# Nanobody mutations at a helix and strand of RelE

An isoleucine on a helix of the target offered a nonpolar surface to the aromatic side chains of the starting nanobody. The target was the addiction module toxin RelE from Bacillota, and the site spanned that helix and a nearby strand.

Target sequence: MVKIANKFDSSNPLTKEMNELVNKFIAGNSNPGVGSKHLFNGVYELRSRNGARVYYRMVDDTMEILGKSDKNTQQKVIDILMKMYD

Starting nanobody: QVQLVESGGRLVQTGGSLRLSCAASGDTSSIKAMGWFRQAPGKEREFVAAIEWSGGSTYYADSVAGRFTISRDNAKNTVALQMNSLKPEDTAIYYCAAWVRLSEYTIKLYWGQGTQVTVSS

Here is the predicted structure of the unmutated complex.
């Protein structure tokens, strides 16, 4: 999993973010400006309302978390994922 | 593995009410959310409602907001869907769903077998 230091790492950092972002993805809420965005090769970016980004892919009914970022680290994480999955 | 069993689907008249229930069994300690989807004949399956297992936040499709209420009983591992002001457009097979954390980085979606709701004119 690709992870860069951000304010969401102070506890089990994926459980609460993961539930919020998964529920937004499952509910189909792509408006307005909060939702899932395809980046490349089946890798998606999911944004939370508090600025976290989670990068994932789907394998059948399984969501696999590839990494996370905030707004400031977004491009760094995407560049790493492109080298790994492009 | 998680198994989901729905109950409560039946024939009701327009304007009526119905309560669906879903019980989860198996490895339920990692359930993060439960909810409902539905599929009408000739249509794609669509999201209806979901509830977070820990915080209790709820989510509804626009088509059911204000008419349907999702609730949970964590002690019994059940989720319920109270459906009020039913319309013929609500006719569908209703599927219980559970989002289950399999590892630090993976969430798997599990499905029940479905329960039929029919709303007559």
């Amino acid at each position: 999993m690709v992870k860069i230091a951000n304010k969401f790492d102070s506890s089990n950092p994926l459980t609460k973010e993961m539930n919020e972002l998964v529920n937004k993805f499952i509910a189909g809420n792509s408006n307005p400006g909060v939702g899932s965005k395809h980046l490349f090769n089946g890798v998606y970016e999911l944004r939370s309302r508090n600025g976290a980004r989670v990068y994932y892919r789907m394998v059948d009914d399984t969501m696999e978390i590839l990494g996370k970022s905030d707004k400031n680290t977004q491009q760094k994480v995407i560049d790493i994922l492109m080298k790994m999955y492009d | 593995q998680v198994q989901l069993v729905e109950s409560g689907g039946r024939l009701v008249q327009t304007g009526g009410s119905l309560r669906l229930s879903c019980a989860a069994s198996g490895d339920t300690s990692s359930i993060k959310a439960m909810g409902w989807f539905r599929q009408a004949p000739g249509k794609e399956r669509e999201f209806v409602a979901a509830i977070e297992w820990s915080g209790g936040s709820t989510y509804y499709a626009d088509s059911v907001a204000g008419r349907f209420t999702i609730s949970r009983d964590n002690a019994k591992n059940t989720v319920a869907l109270q459906m009020n002001s039913l319309k013929p457009e609500d006719t569908a097979i209703y599927y219980c769903a559970a989002w289950v954390r399999l590892s630090e980085y993976t969430i798997k979606l599990y499905w029940g077998q479905g329960t039929q709701v029919t709303v007559s004119s």

All structures and outcomes were computed rather than measured, with each effect judged by comparing predicted interfaces. Numbering ran sequentially along each chain, without an antibody scheme.

The isoleucine, target I26, initially met binder F47 and W99. In the binder's third complementarity-determining region (CDR3), Y105, I107 and L109 formed backbone hydrogen bonds with target I65, M63 and D61, respectively, like paired strands. Each variant mutated the working design, the best binder so far, and was compared with it. Only variants that ranked higher were carried forward.

## 1. I107M

Methionine replaced binder I107, which lay against target M18 and paired with the backbone of target M63. The variant ranked lower. No reliable binding arrangement emerged, but the flexible methionine may have fitted less well despite being hydrophobic.

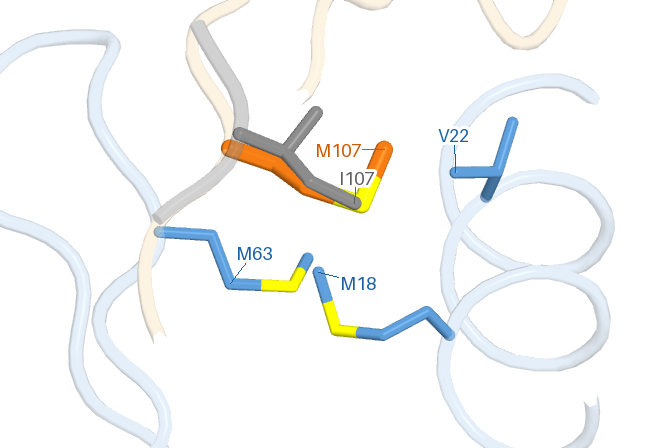
I107M near target M18, V22 and M63, with the old side chain gray, the new one orange and target residues blue. Dashes in these pictures mark polar contacts in a single prediction; only those that persist from model to model count as bonds in the text.

## 2. Y105N

Binder Y105, which touched target M1 and paired with target I65, became asparagine. Predicted binding was essentially unchanged. N105 kept the backbone pairing, contacted I65 and added a hydrogen bond to its backbone, suggesting that the aromatic ring was dispensable.

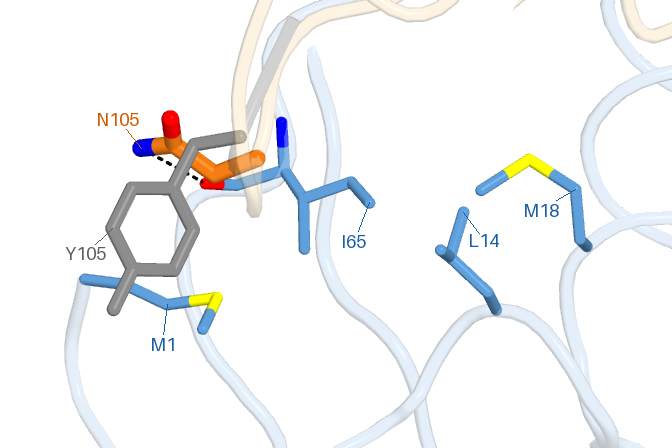
Y105N beside target M1, L14, M18 and I65.

## 3. I107S

Serine took the place of binder I107, next to target M18. Predicted binding was much weaker, and the complex could not be modelled with confidence. A small polar side chain probably left this hydrophobic surface poorly covered.

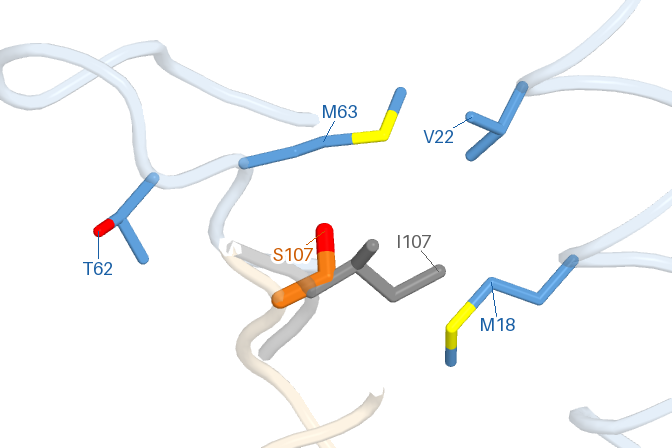
I107S overlaid on the earlier pose, with target M18, V22, T62 and M63.

## 4. A33F

In CDR1, binder A33 had no consistent target contact and was changed to phenylalanine. This variant ranked below the working design. Its placement was uncertain, though the rigid ring may have crowded the target helix.

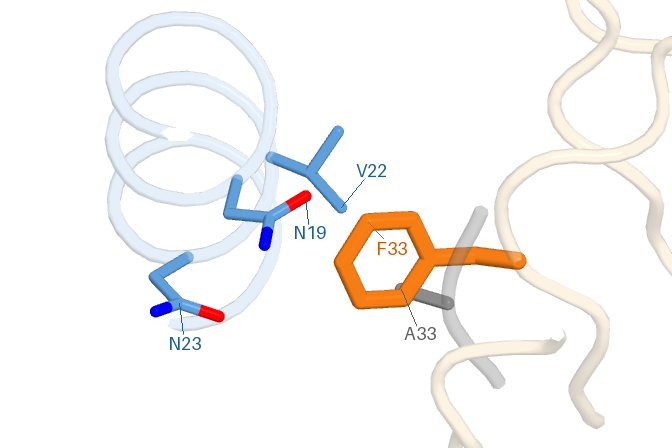
A33F near target N19, V22 and N23.

## 5. R101N and I107N

Asparagine replaced both binder R101, which grazed target N12, L14 and M18, and binder I107, which contacted target M18 and M63. The pair ranked far lower and gave no dependable pose. By analogy with I107S, polarity at 107 could explain the loss, but the two mutations were not separated.

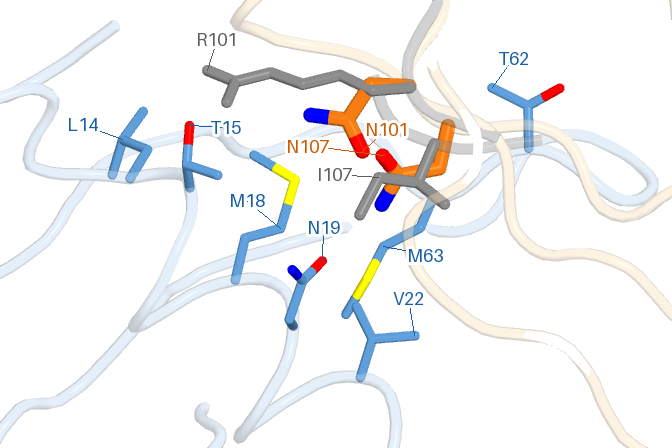
R101N and I107N overlaid on the earlier pose, with target residues including L14, M18, V22 and M63.

## 6. I107T

Binder I107, the neighbor of target M18, became threonine, which also branches close to the backbone. Predicted binding weakened sharply. New contacts could not be assigned, but branching alone apparently did not substitute for nonpolar bulk.

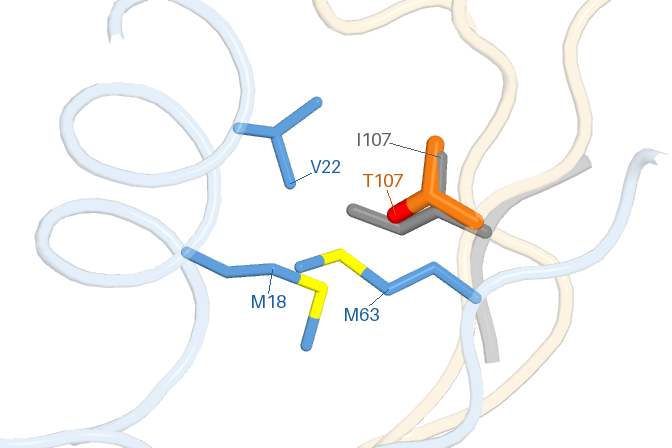
I107T overlaid on the earlier pose, with target M18, V22 and M63.

## 7. K108N

Binder K108 only brushed target D61 and T62 before its mutation to asparagine. The variant ranked much lower, with no trustworthy pose. Those light contacts did not explain so large a loss; attraction to the acidic D61 or an effect on loop shape may have contributed.

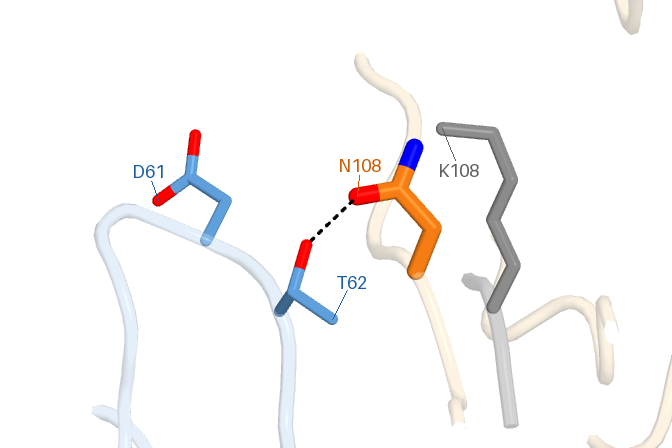
K108N beside target D61 and T62.

## 8. W99L

Leucine replaced binder W99, a CDR3 residue resting on target V22 and I26. Weaker binding was predicted. The geometry was unresolved, but the smaller side chain plausibly covered less of the helix.

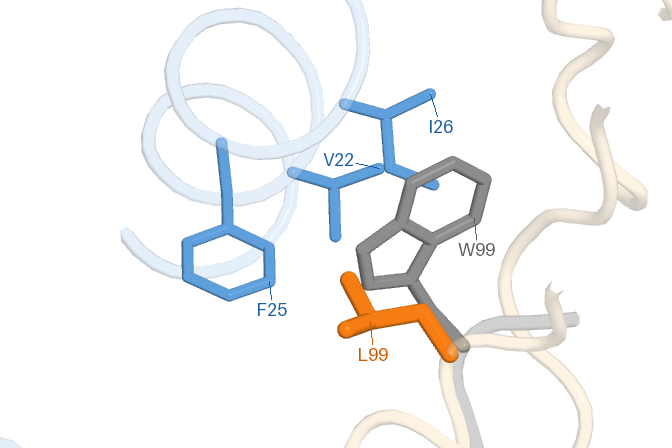
W99L near target V22, F25 and I26.

## 9. W99Y

The same binder tryptophan, over target V22 and I26, was changed to tyrosine. The ranking stayed about level. Y99 lay against target F25 and I26, suggesting that another broad aromatic ring could supply packing that leucine could not.

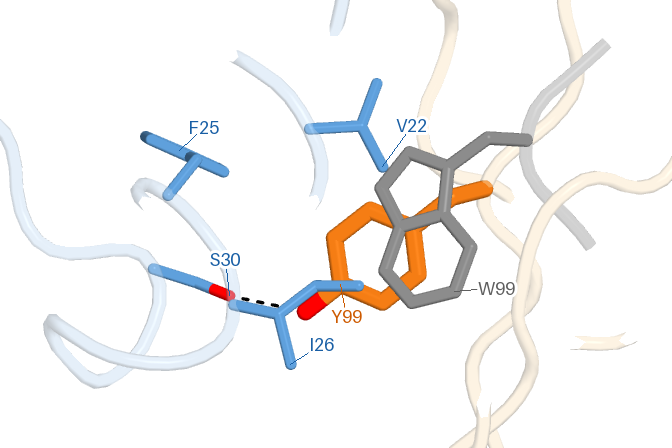
W99Y beside target V22, F25, I26 and S30.

## 10. Y105F and L109S

Binder Y105, which contacted target M1 and I65, became phenylalanine, while L109, paired with the backbone of target D61, became serine. Together they ranked lower, and the binder could not be placed reliably. The earlier tolerance of Y105N made L109S the likelier cause, although this variant did not isolate it.

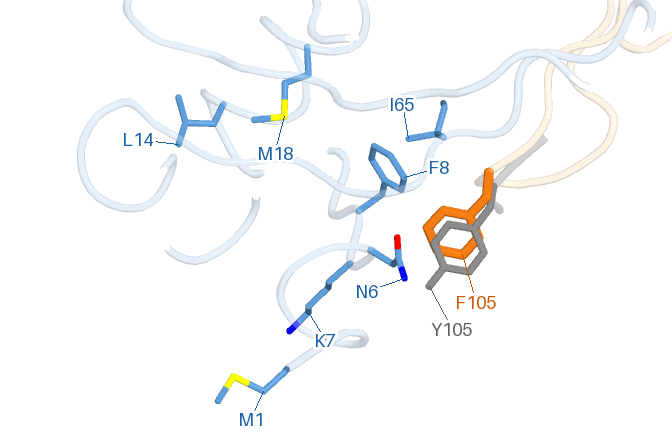
Y105F with target residues including M1, L14, M18 and I65.

## 11. L109R

Arginine replaced binder L109, whose only steady contact was its backbone hydrogen bond with target D61. Predicted binding was much stronger, and this variant became the working design.

R109 retained that bond, packed against D61, formed a salt bridge with it and hydrogen-bonded to target S30. Its long, positively charged side chain probably suited this acidic, polar patch better than leucine did. The pose also shifted: binder A33 reached target A27, and binder F47 moved from target I26 to G28 and N29. Binder Y59 lost contact with target N23, as did binder I107 with target M18, so the gain may have reflected the wider rearrangement too.

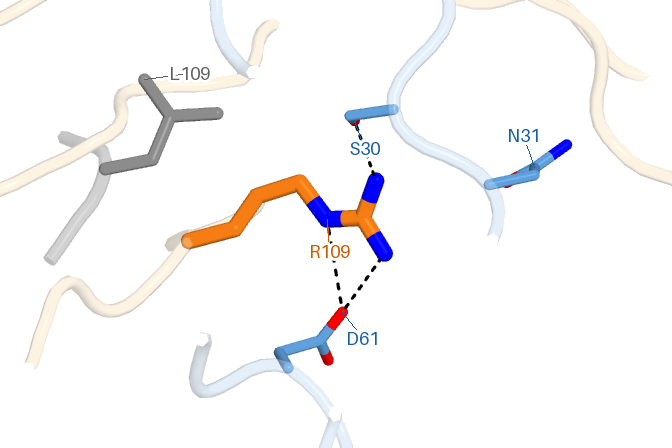
L109R near target S30, N31 and D61.

## 12. Y59W

Binder Y59 in CDR2, now against target K24 and A27, was enlarged to tryptophan. The variant ranked about the same. W59 made no persistent target contact, which implied that the tyrosine's packing contributed little.

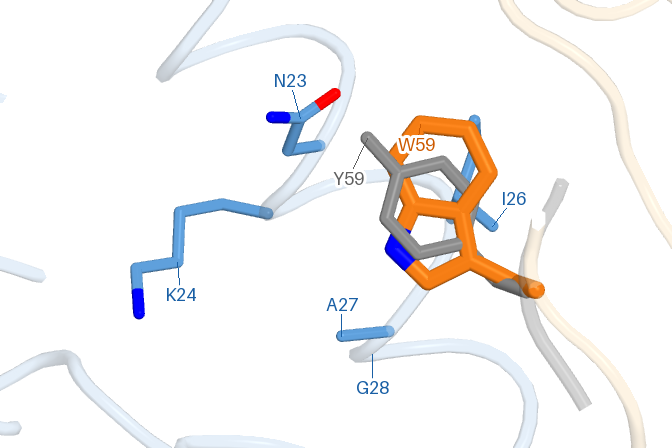
Y59W with target N23, K24, I26, A27 and G28.

## 13. A33L

Leucine replaced binder A33, which touched target I26 and A27 in the shifted pose. Predicted binding held steady. L33 kept those contacts and reached target N23, while binder K32 hydrogen-bonded to N23 and binder F47 met A27. However, binder W99 lost its packing with target S30 and M58, and binder R109 lost its bond to S30. The gains and losses may have cancelled.

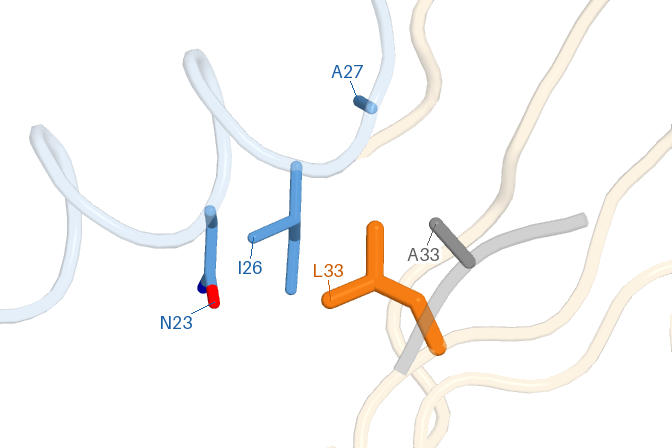
A33L beside target N23, I26 and A27.

## 14. Y105D and I107Y

Binder Y105, paired with target I65, became aspartate, and I107, which both paired with and leaned on target M63, became tyrosine. The variant ranked higher, so both mutations joined L109R in the working design.

The backbone bonds persisted. Y107 spread across target V22, I26, M63 and I65, and D105 contacted target M1 and I65. Binder W99 also gained contact with target M63, and binder E104 with target M1. An aromatic ring bridging the hydrophobic faces of helix and strand was a plausible explanation, consistent with the losses from small polar residues at 107. Neither mutation was tested alone, however.

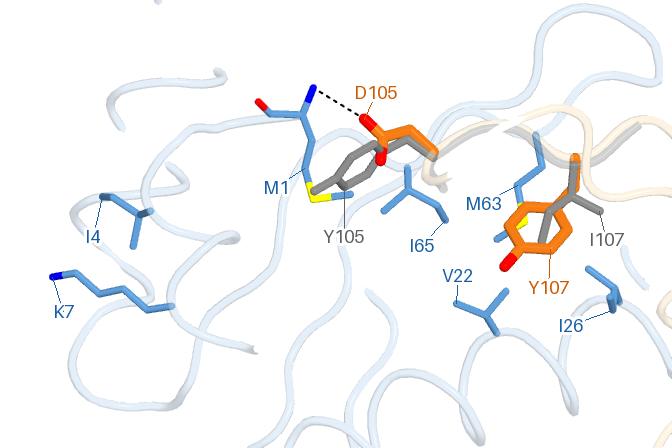
Y105D and I107Y with target residues including M1, V22, I26, M63 and I65.

## 15. W99L

Leucine again replaced binder W99, which by now covered target I26, S30, M58 and M63 and hydrogen-bonded to S30 and the I26 backbone. The ranking fell steeply. L99 touched only I26; binder A33 and Y59 lost target A27, although binder E52 gained target N23. Leucine lacks both the broad ring and the hydrogen-bond donor of tryptophan, which probably cost more here than in variant 8 because W99 had become more extensively engaged.

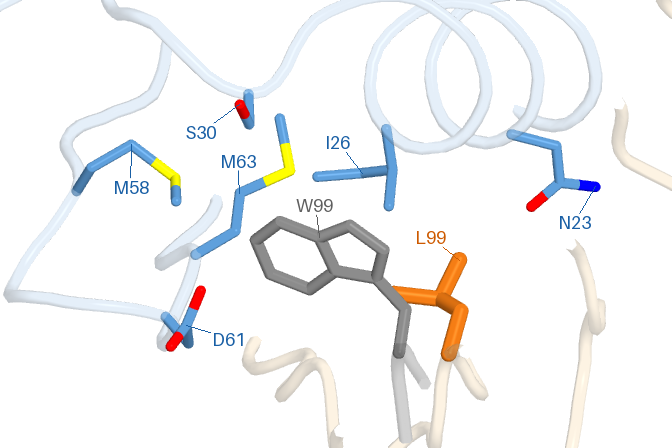
W99L with target residues including I26, S30, M58 and M63.

## 16. R109S

Binder R109, which engaged target D61 through backbone pairing, packing and a salt bridge, was shortened to serine. Far weaker binding was predicted, and no convincing pose was found. Serine presumably had neither the reach nor the charge to hold the aspartate side chain.

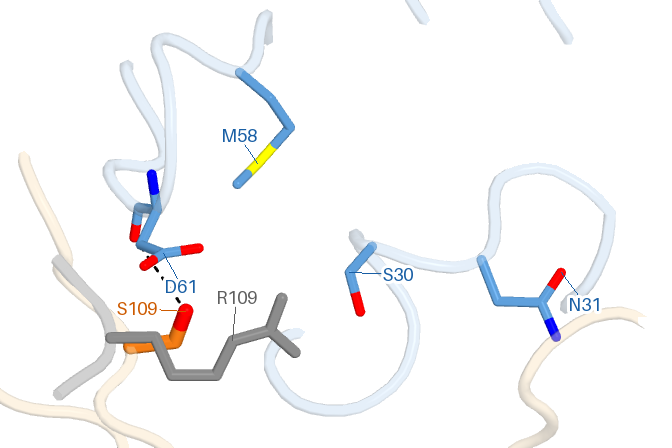
R109S near target S30, N31, M58 and D61.

## 17. A50G

In CDR2, binder A50 rested against target A27 and was reduced to glycine. Predicted binding was stronger, and the mutation entered the working design. G50 scarcely reached A27, but binder E52 gained contact with target N23 and A27, and binder Y59 with target G28. Binder Y107 lost its packing against target M63. Removing the methyl group may have let neighboring residues settle closer to the end of the helix.

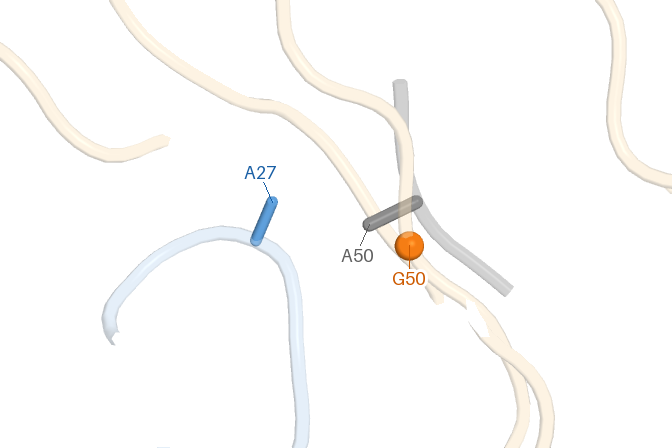
A50G beside target A27.

## 18. R109Y

Tyrosine replaced binder R109, which hydrogen-bonded to target S30 and formed a salt bridge with target D61. This variant ranked lower. Y109 preserved the S30 bond and both the packing and backbone pairing with D61, but lacked the salt bridge. That difference pointed to positive charge as part of arginine's advantage.

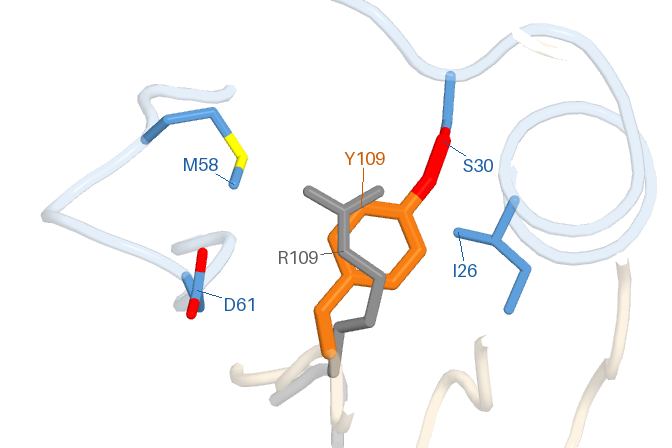
R109Y near target I26, S30, M58 and D61.

## 19. Y59H

Binder Y59, lying on target K24, A27 and G28, became histidine. There was no appreciable change in rank. H59 kept the same partners, while binder F47 gained target A27 and binder E52 gained target K24. Binder R101 also approached the like-charged target K68, possibly offsetting those additions. As with Y59W, the position appeared tolerant of different rings.

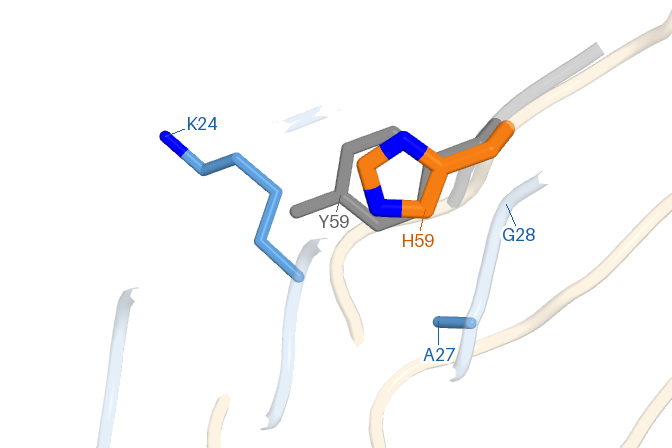
Y59H beside target K24, A27 and G28.

## What the predictions favored

The best design was variant 17, carrying A50G, Y105D, I107Y and L109R. It ranked far above the starting nanobody, and its interface was predicted with confidence.

Final sequence: QVQLVESGGRLVQTGGSLRLSCAASGDTSSIKAMGWFRQAPGKEREFVAGIEWSGGSTYYADSVAGRFTISRDNAKNTVALQMNSLKPEDTAIYYCAAWVRLSEDTYKRYWGQGTQVTVSS

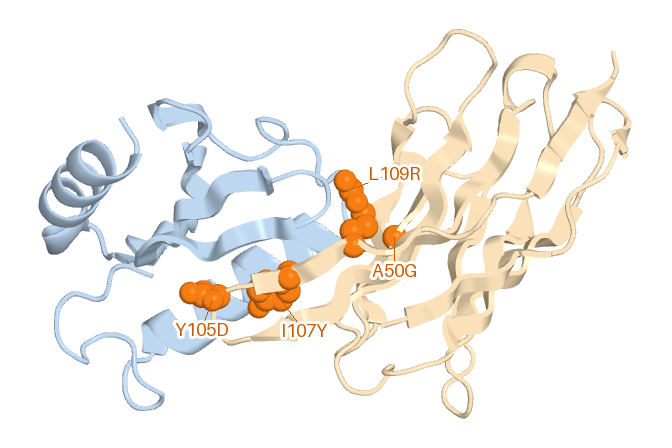
The final complex, with the target pale blue, the binder pale orange and side chains that differ from the start as orange spheres.

The predictions favored a CDR3 that paired its backbone with target D61, M63 and I65, with the side chains at binder positions 99, 107 and 109 carrying much of the interface. Position 99 called for a broad aromatic ring over target I26, with tryptophan also bonding to that residue's backbone; tyrosine was comparable but was tested only in the starting design. Position 107 favored substantial nonpolar surface, supplied first by isoleucine and then by tyrosine alongside D105. At 109, arginine did best, placing a long, positive side chain against target D61 and S30.

Around this core, the predictions supported keeping binder K108 and using glycine at 50, opposite target A27. Binder positions 59 and 105 were more permissive. The changes to avoid were small polar residues or methionine at 107, leucine at 99, asparagine at 108, uncharged residues at 109 and, at least in the starting pose, phenylalanine at 33.